The problem at this site on the Viridibacillus peptidase is how to cover a patch of hydrophobic side chains while satisfying the charged and polar groups around it. A helix and a neighbouring loop and strand present phenylalanine, leucine and isoleucine among lysines, amides and other groups that are costly to take out of water.

The target sequence is: MTPIDDSKMLQFIALGSGEFSTNIDNPLLEQYILQQAINIKPSICFIATASEDSERYIKDFYKVFSIKNCKPTHITISDMNEKCVDSIIEKQDILYIGDGNLNFMINTWRKFRMEEKLKEAYHKGQIIVGSGTSAIYLFEEGIWKDESLVYKISAGLGLIKGVLCPYYNNVESKQALFKLISNGRISSGLAVDDGAAVHFKNGESAKCVISKKNSSAYSLSTDIKFTEEHMEVIMLG

The starting design is a 70-residue helical minibinder: MDEELREKMIRGAEELEKKGRLDKALEAVARDDDDEAYNEMYNVLSGMGFDFTEMIYFHAFLKEMRRERQ

Structure prediction before any mutation:
């Protein structure tokens, strides 16, 4: 029993790709993310597990999430062994899940009970951001290309109903989705392009924002018949 | 299925036959384990201007065509 309180909004933002904005002076999607926090200078924590704590990816995070605009920090796998990781997670306005190898991230997180910590953070009203393939973790299932370059479907936490297909701008993603929907393997979902983000409030999609002119997101359903509905987009900038 | 959509489905099947791919596509929709056949079907239909929804309908159209041939 989790009461819905106007002062305690549950928020999740699914980004279609894991790449940070290349325009460091005007990082549109990152600015949008920060603006969703009540705190004017939000605390934000990058969780680098999916990239196996890639130093370059962590460095890129700090480039776009400047200390002028937020209080940035990050968590590595070695930090998860430490007693203080719970305290770090609990203090954050925003938890940003970095992209990478979904299976590696999920297996590592099970070892350190990260699943429970992220569920608790979400239900306390901390903002969760999932990027690219890692955004799948918050859905029931998702479609991604593994390290063998084979498309597969994997289960997530189920906080958001349906199947996520990130990187939908790639023809290979569209081909994989075509087969899976045609064969009845998936029945409902969300497909998100690079440069697009879908913002969920209290478990329901509220808006799609884009930083790239031709990016979009699509709601998919096979209830009675297949439908693909182009989400209404808001161009950032 | 309206008449215009049905005619488009027929043209899709004719294009697959013209390219020598119809039989492979018919087998693929029955088995669901031939990624190459599905990717080829997707590419042919995409080149003909099918949108994603029309491709899903086309898959059902091929399944019905296969049943009728049995």
């Amino acid at each position: 029993m989790t009461p819905i309180d106007d002062s305690k909004m549950l928020q999740f933002i699914a980004l279609g790709s894991g790449e940070f904005s290349t325009n460091i002076d005007n990082p549109l999607l990152e600015q949008y993310i920060l603006q969703q926090a009540i705190n004017i200078k939000p605390s934000i924590c990058f969780i680098a597990t999916a990239s196996e704590d890639s130093e370059r990816y962590i460095k890129d995070f700090y480039k776009v999430f400047s200390i002028k605009n937020c209080k940035p920090t990050h968590i590595t796998i070695s930090d998860m062994n430490e007693k203080c990781v719970d305290s770090i997670i609990e203090k954050q306005d925003i938890l940003y899940i970095g992209d990478g190898n979904l299976n590696f991230m999920i297996n590592t997180w099970r070892k350190f009970r990260m699943e429970e910590k992220l569920k608790e953070a979400y239900h306390k009203g901390q903002i969760i951001v999932g990027s690219g393939t890692s955004a799948i973790y918050l859905f029931e299932e998702g479609i991604w290309k593994d390290e063998s370059l084979v498309y597969k479907i994997s289960a997530g936490l189920g906080l958001i109903k349906g199947v996520l297909c990130p990187y939908y701008n790639n023809v290979e993603s569209k081909q994989a989705l075509f087969k899976l929907i045609s064969n009845g393997r998936i029945s409902s979902g969300l497909a998100v392009d690079d440069g697009a983000a879908v913002h969920f409030k209290n478990g329901e999609s509220a808006k799609c924002v884009i930083s790239k002119k031709n990016s979009s997101a699509y709601s998919l359903s096979t209830d009675i018949k297949f439908t693909e509905e182009h989400m209404e987009v808001i161009m950032l900038g | 299925m309206d008449e215009e959509l049905r005619e488009k489905m027929i043209r899709g099947a004719e294009e697959l036959e013209k390219k020598g791919r119809l039989d492979k596509a018919l087998e693929a929709v029955a088995r669901d384990d031939d990624d190459e056949a599905y990717n080829e079907m997707y590419n042919v239909l995409s080149g003909m201007g099918f949108d994603f929804t029309e491709m899903i309908y086309f898959h059902a159209f091929l399944k019905e065509m296969r049943r009728e041939r049995q």

All structures and outcomes here are computed predictions, and none has been measured. Each design is made from the best one so far, which I call the reference, and is compared with it.

The first design changes binder aspartate 33 to asparagine, aspartate 35 to arginine and asparagine 39 to histidine. Asp33, in a loop, only grazes target Lys179. On helix 3, Asp35 forms a salt bridge with that lysine and Asn39 rests against target Gln175. The design ranks far lower, with no reliable binding pose. Putting a positive charge beside Lys179 is a plausible cause, though the three mutations cannot be separated.

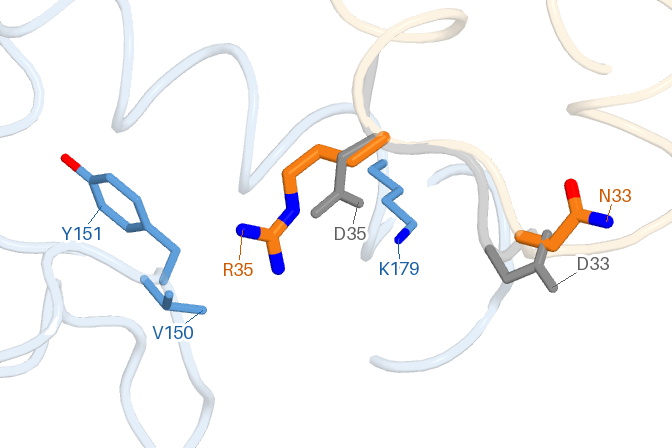
Aspartate 35 to arginine and aspartate 33 to asparagine, overlaid on the reference pose near target Tyr151 and Lys179, with old side chains gray, new ones orange and target residues blue. In every panel, a dashed line is a polar contact in that particular model; the text goes by what most predictions agree on, which may be fewer bonds.

Next come asparagine 39 to tyrosine, tyrosine 42 to phenylalanine and isoleucine 56 to glutamine. Asn39 meets target Gln175, Tyr42 lies across target Lys174, Gln175 and Phe178, and Ile56, on helix 4, touches target Phe178, Ile181 and Phe226. The modelled interaction gets much weaker, and the binder's placement becomes uncertain. A polar amide among three hydrophobic groups looks costly, but either helix 3 mutation could contribute.

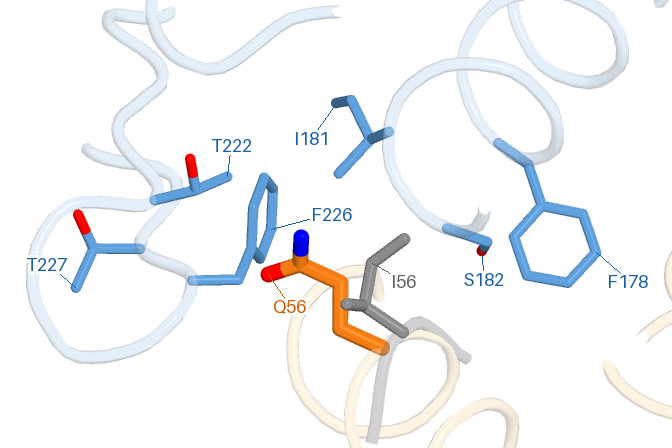
Isoleucine 56 to glutamine, overlaid on the reference pose near target Phe178, Ile181 and Phe226.

A single mutation, tyrosine 38 to aspartate, replaces a helix 3 ring that sits against target Phe178 and Lys179. It is predicted to be severely damaging, leaving no dependable pose. Although an acid might seem a good partner for the lysine, aspartate is probably too short and polar to replace the ring's cover over Phe178.

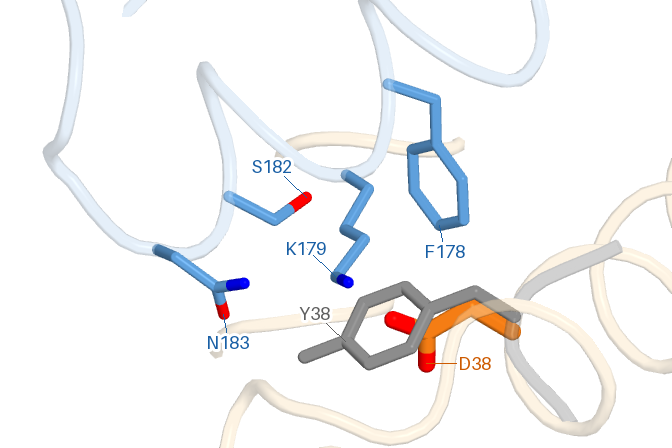
Tyrosine 38 to aspartate, superimposed on the reference pose beside target Phe178 and Lys179.

One turn along the binder helix, tyrosine 42 to threonine replaces the ring that spans target Lys174, Gln175 and Phe178. This ranks far worse, and no convincing complex emerges. Threonine likely cannot reach across those residues, and its branching close to the backbone suits a helix poorly.

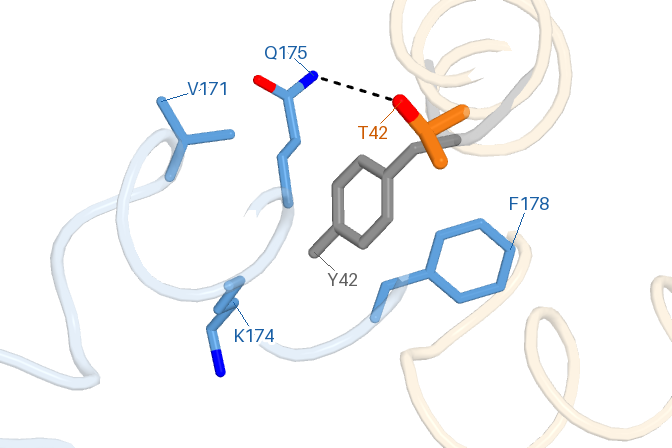
Tyrosine 42 to threonine, with target Lys174, Gln175 and Phe178.

On helix 4, phenylalanine 52 to serine alters a side chain nestled among target Leu177, Phe178, Ile181, Phe226 and Glu228. The modelled interaction becomes far weaker, with no settled pose. A small hydroxyl side chain presumably leaves this largely hydrophobic hollow unfilled.

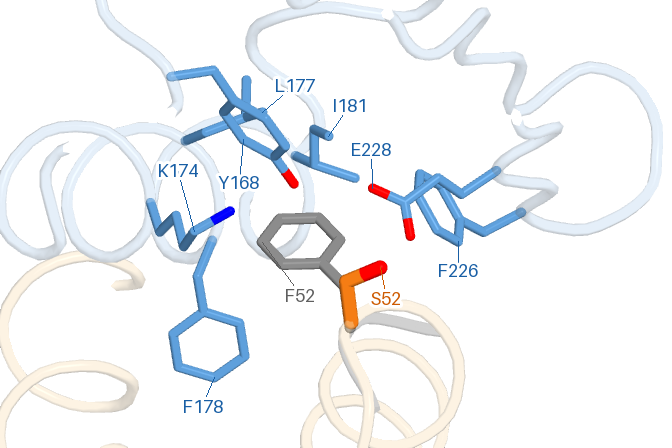
Phenylalanine 52 to serine, overlaid on the reference pose among target Leu177, Phe178, Ile181 and Phe226.

Still working from the starting design, phenylalanine 52 to methionine replaces the same ring in the same hollow. This design ranks higher and becomes the reference. Met52 keeps target Leu177, Phe178, Phe226 and Glu228, gives up Ile181 and reaches Lys174, while binder Ile56 gains contact with target Ser182. Taken with serine, this suggests that the position needs hydrophobic bulk, and that a flexible chain fits better than a rigid ring.

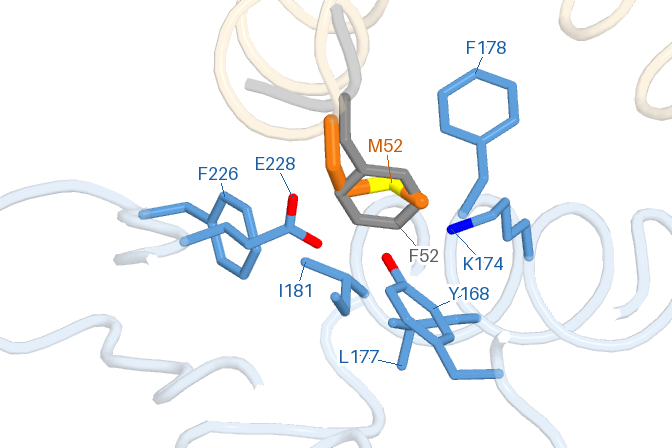
Phenylalanine 52 to methionine, with target Lys174, Leu177, Phe178 and Phe226.

Further along helix 4, histidine 59 to asparagine changes the residue lying against target Ser182. The result ranks far below the Met52 reference and cannot be placed reliably. Asparagine remains polar but may lack the reach and flat surface of the ring. The modest contact alone does not explain so large a loss.

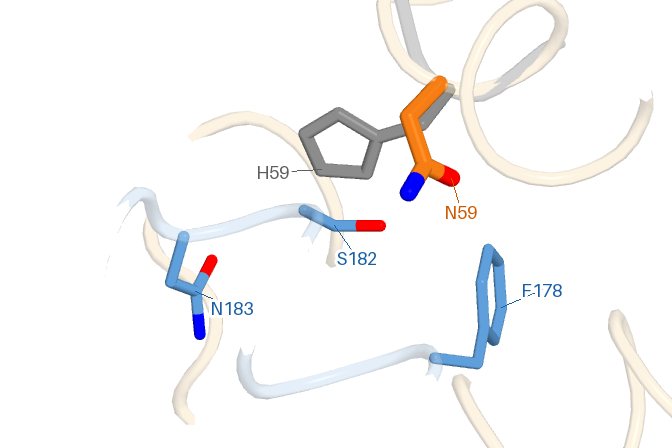
Histidine 59 to asparagine, overlaid on the reference pose near target Phe178, Ser182 and Asn183.

Isoleucine 56 to valine takes one carbon from a binder side chain touching target Phe178, Ile181, Ser182 and Phe226. The mutation is predicted to be advantageous and joins Met52 in the reference. Val56 retains only Ile181 and Phe226, so added contact is not the explanation. Perhaps the smaller, still hydrophobic group lets the helix settle more comfortably.

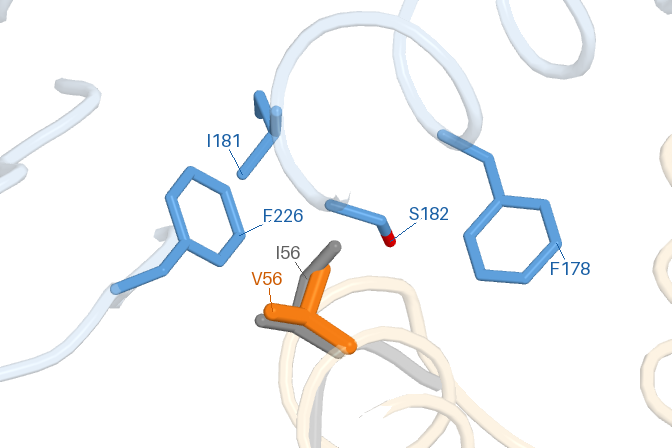
Isoleucine 56 to valine, with target Phe178, Ile181, Ser182 and Phe226.

Three helix 4 mutations follow together: methionine 52 to valine, threonine 53 to lysine and methionine 55 to asparagine. Met52 fills the hollow, Thr53 touches target Thr227 and hydrogen-bonds to the backbone of target Glu228, and Met55 leans on target Phe178. The design ranks much worse and yields no trustworthy pose. Replacing both methionines probably strips hydrophobic cover from Phe178, and the lysine may add to the loss.

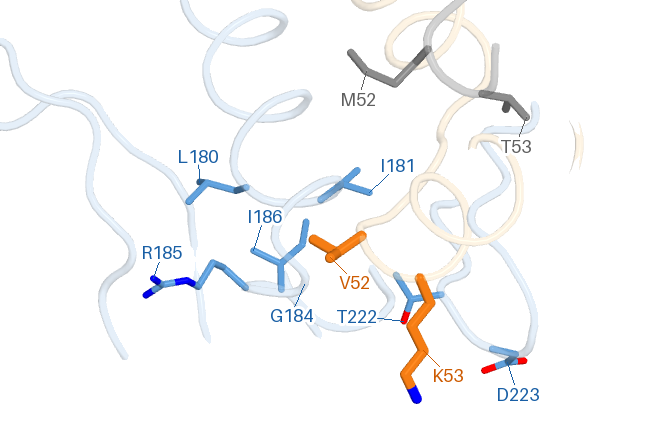
Methionine 52 to valine and threonine 53 to lysine, overlaid on the reference pose, with target Leu180, Ile181, Arg185 and Thr222.

Another design combines aspartate 32 to glycine, threonine 53 to alanine and tyrosine 57 to asparagine. In the reference, loop residue Asp32 touches target Asn183 and pairs with target Arg185, Thr53 bonds to the target backbone at Glu228, and Tyr57 on helix 4 meets target Lys225. The modelled interaction gets far weaker, and the pose is undefined. Losing the salt bridge while loosening the loop could be responsible, although no mutation is isolated.

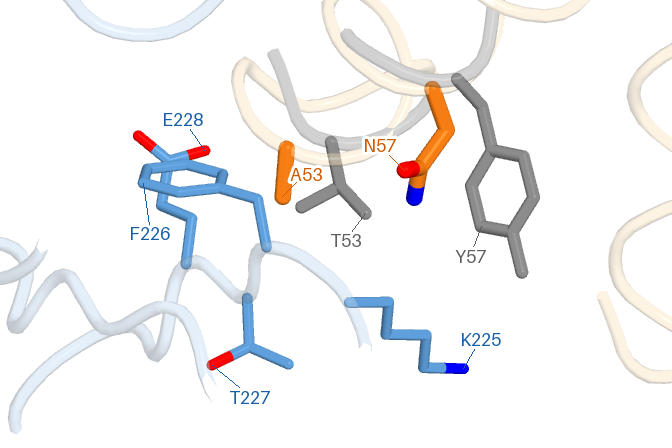
Threonine 53 to alanine and tyrosine 57 to asparagine, beside target Lys225 through Glu228.

Asparagine 39 to leucine, threonine 53 to glutamate and methionine 55 to serine change the binder's contacts with target Gln175, Thr227 and Glu228, and Phe178, respectively. Together they are predicted to be strongly damaging. Yet all those contacts persist, including the backbone hydrogen bond, and Glu53 adds target Phe226, while binder Met52 loses Glu228. The contacts explain little here. Serine may cover Phe178 too thinly, or Glu53 may repel Glu228.

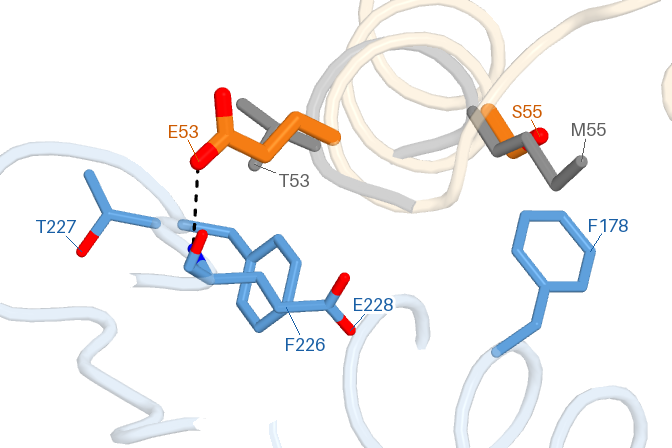
Threonine 53 to glutamate and methionine 55 to serine, with target Phe178, Phe226, Thr227 and Glu228.

Histidine 59 to asparagine comes up again, now with Val56 present and the histidine still against target Ser182. Once more it ranks far lower, without a credible pose. The same result in both backgrounds suggests that the histidine supplies something a small amide cannot.

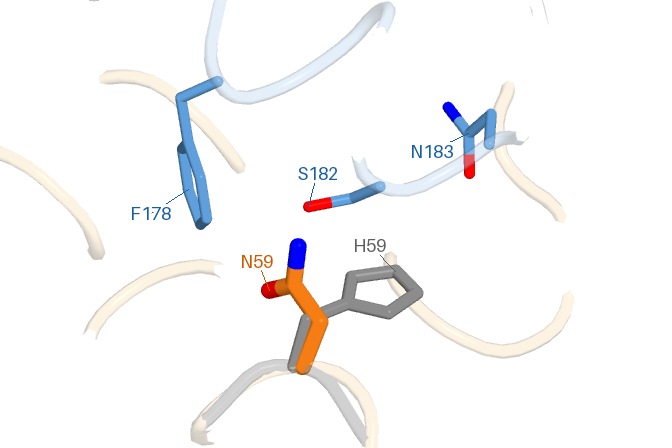
Histidine 59 to asparagine, superimposed on the reference pose beside target Phe178, Ser182 and Asn183.

The next design carries asparagine 39 to tyrosine, methionine 41 to leucine and valine 56 to arginine. On helix 3, Asn39 meets target Gln175 and Met41 meets target Phe178, while Val56 sits against target Ile181 and Phe226. It ranks much worse, and the binder shifts on the target. Tyr39 touches Gln175 and Ala176, Leu41 keeps Phe178, and Arg56 keeps only Ile181. A long, charged residue where valine suits the patch is my main suspect, though the others may share the blame.

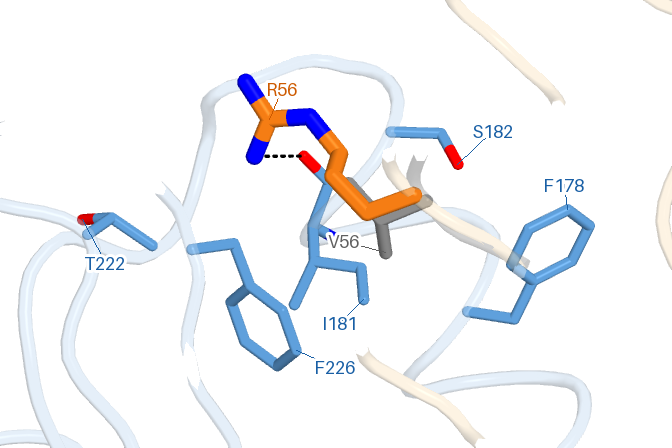
Valine 56 to arginine, with target Phe178, Ile181 and Phe226.

Aspartate 34 to asparagine, threonine 53 to proline and tyrosine 57 to glutamate are then made together. Loop residue Asp34 has no steady partner, Thr53 contacts target Thr227 and the Glu228 backbone, and Tyr57 rests on target Lys225. The modelled interaction gets stronger, and all three enter the reference. Pro53 lacks the hydrogen bond but lies against target Phe226, Thr227 and Glu228. Glu57 only brushes Lys225, Asn34 still has no steady contact, and binder Met52 loses Glu228. Proline near the start of a helix may offer a rigid, well-fitting surface, but the gain belongs to the set.

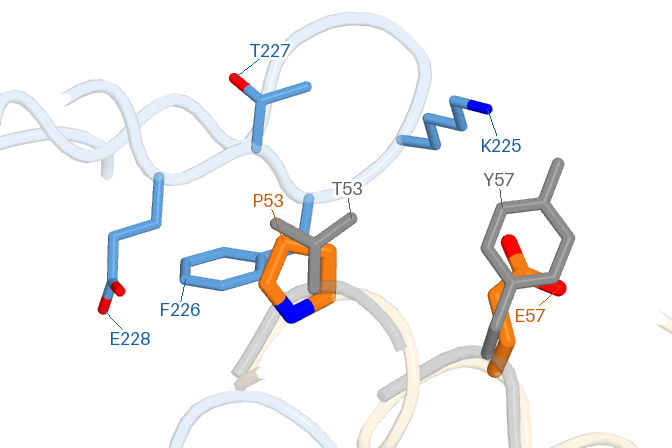
Threonine 53 to proline and tyrosine 57 to glutamate, beside target Lys225 through Glu228.

From there, a design changes aspartate 32 to leucine, tyrosine 38 to arginine and asparagine 39 to arginine. Asp32 pairs with target Arg185, touches Asn183 and makes a backbone hydrogen bond to Lys179. Tyr38 covers target Phe178 and Lys179 and hydrogen-bonds to Asn183, and Asn39 meets target Gln175. The combination is predicted to be highly damaging, with no clear binding mode. Removing an acid and adding two arginines near Lys179 and Arg185 probably creates repulsion, on top of losing the ring.

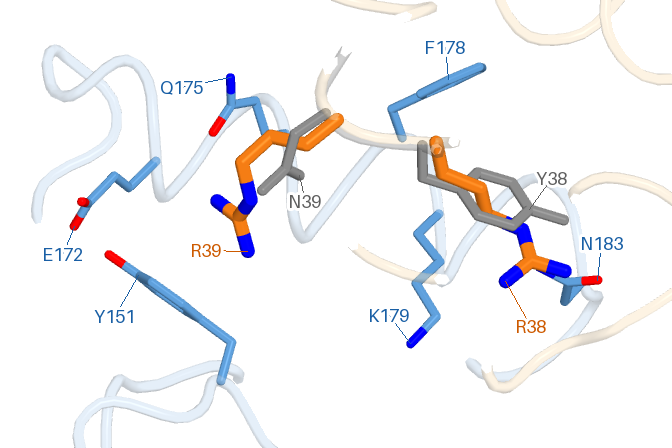
Tyrosine 38 and asparagine 39 each to arginine, overlaid on the reference pose near target Gln175, Phe178, Lys179 and Asn183.

Aspartate 32 to glutamate lengthens the binder acid that engages target Lys179, Asn183 and Arg185. It is predicted to be tolerated, ranking about level, and the reference keeps aspartate. Glu32 retains only the Asn183 contact. The Arg185 salt bridge therefore seems dispensable, at least while the negative charge remains, which cautions against blaming the earlier losses on that bridge alone.

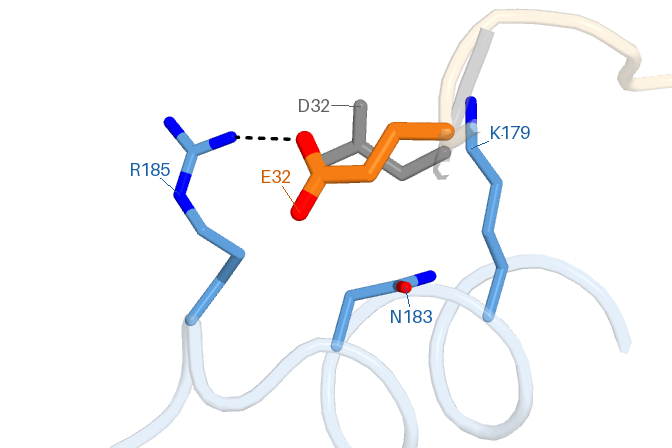
Aspartate 32 to glutamate, with target Lys179, Asn183 and Arg185.

The best design overall carries Asn34, Met52, Pro53, Val56 and Glu57. It ranks far higher than the start, and its interface is predicted with confidence.

Its sequence is: MDEELREKMIRGAEELEKKGRLDKALEAVARDDNDEAYNEMYNVLSGMGFDMPEMVEFHAFLKEMRRERQ

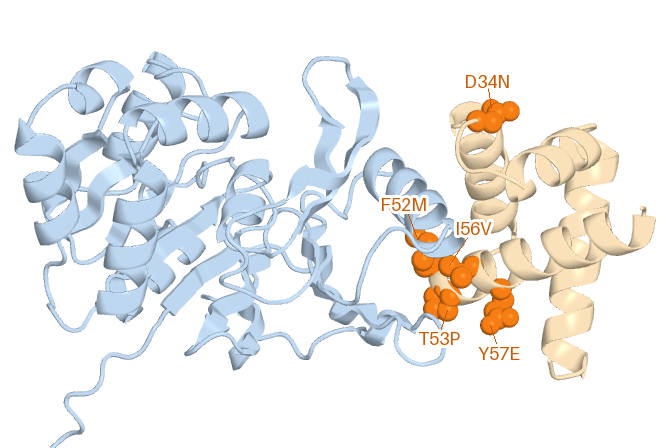
The whole final complex, with the target pale blue, the binder pale orange and side chains that differ from the start as orange spheres.

The predictions favor a binder that surrounds target Phe178 and the adjoining Leu177, Ile181 and Phe226 with well-fitted nonpolar surface. On helix 3, that means the rings of Tyr38 and Tyr42, alongside Met41. On helix 4, it means a long, flexible hydrophobic residue at 52, a compact one at 56, and histidine rather than asparagine at 59. Met55 against target Phe178 and Pro53 against the target strand also belong to the favored arrangement, though neither position is tested alone.

Around the rim, the favored design places acids at binder positions 32 and 35, near target Arg185 and Lys179, and the amides of Asn39 and Asn43 against target Gln175. Either acid serves at 32. The clearest thing to avoid is a small polar replacement at 38, 42, 52 or 59. Less certainly, since the evidence comes from combined mutations, the predictions also disfavor polar residues at 55 or 56 and positive charge facing target Lys179.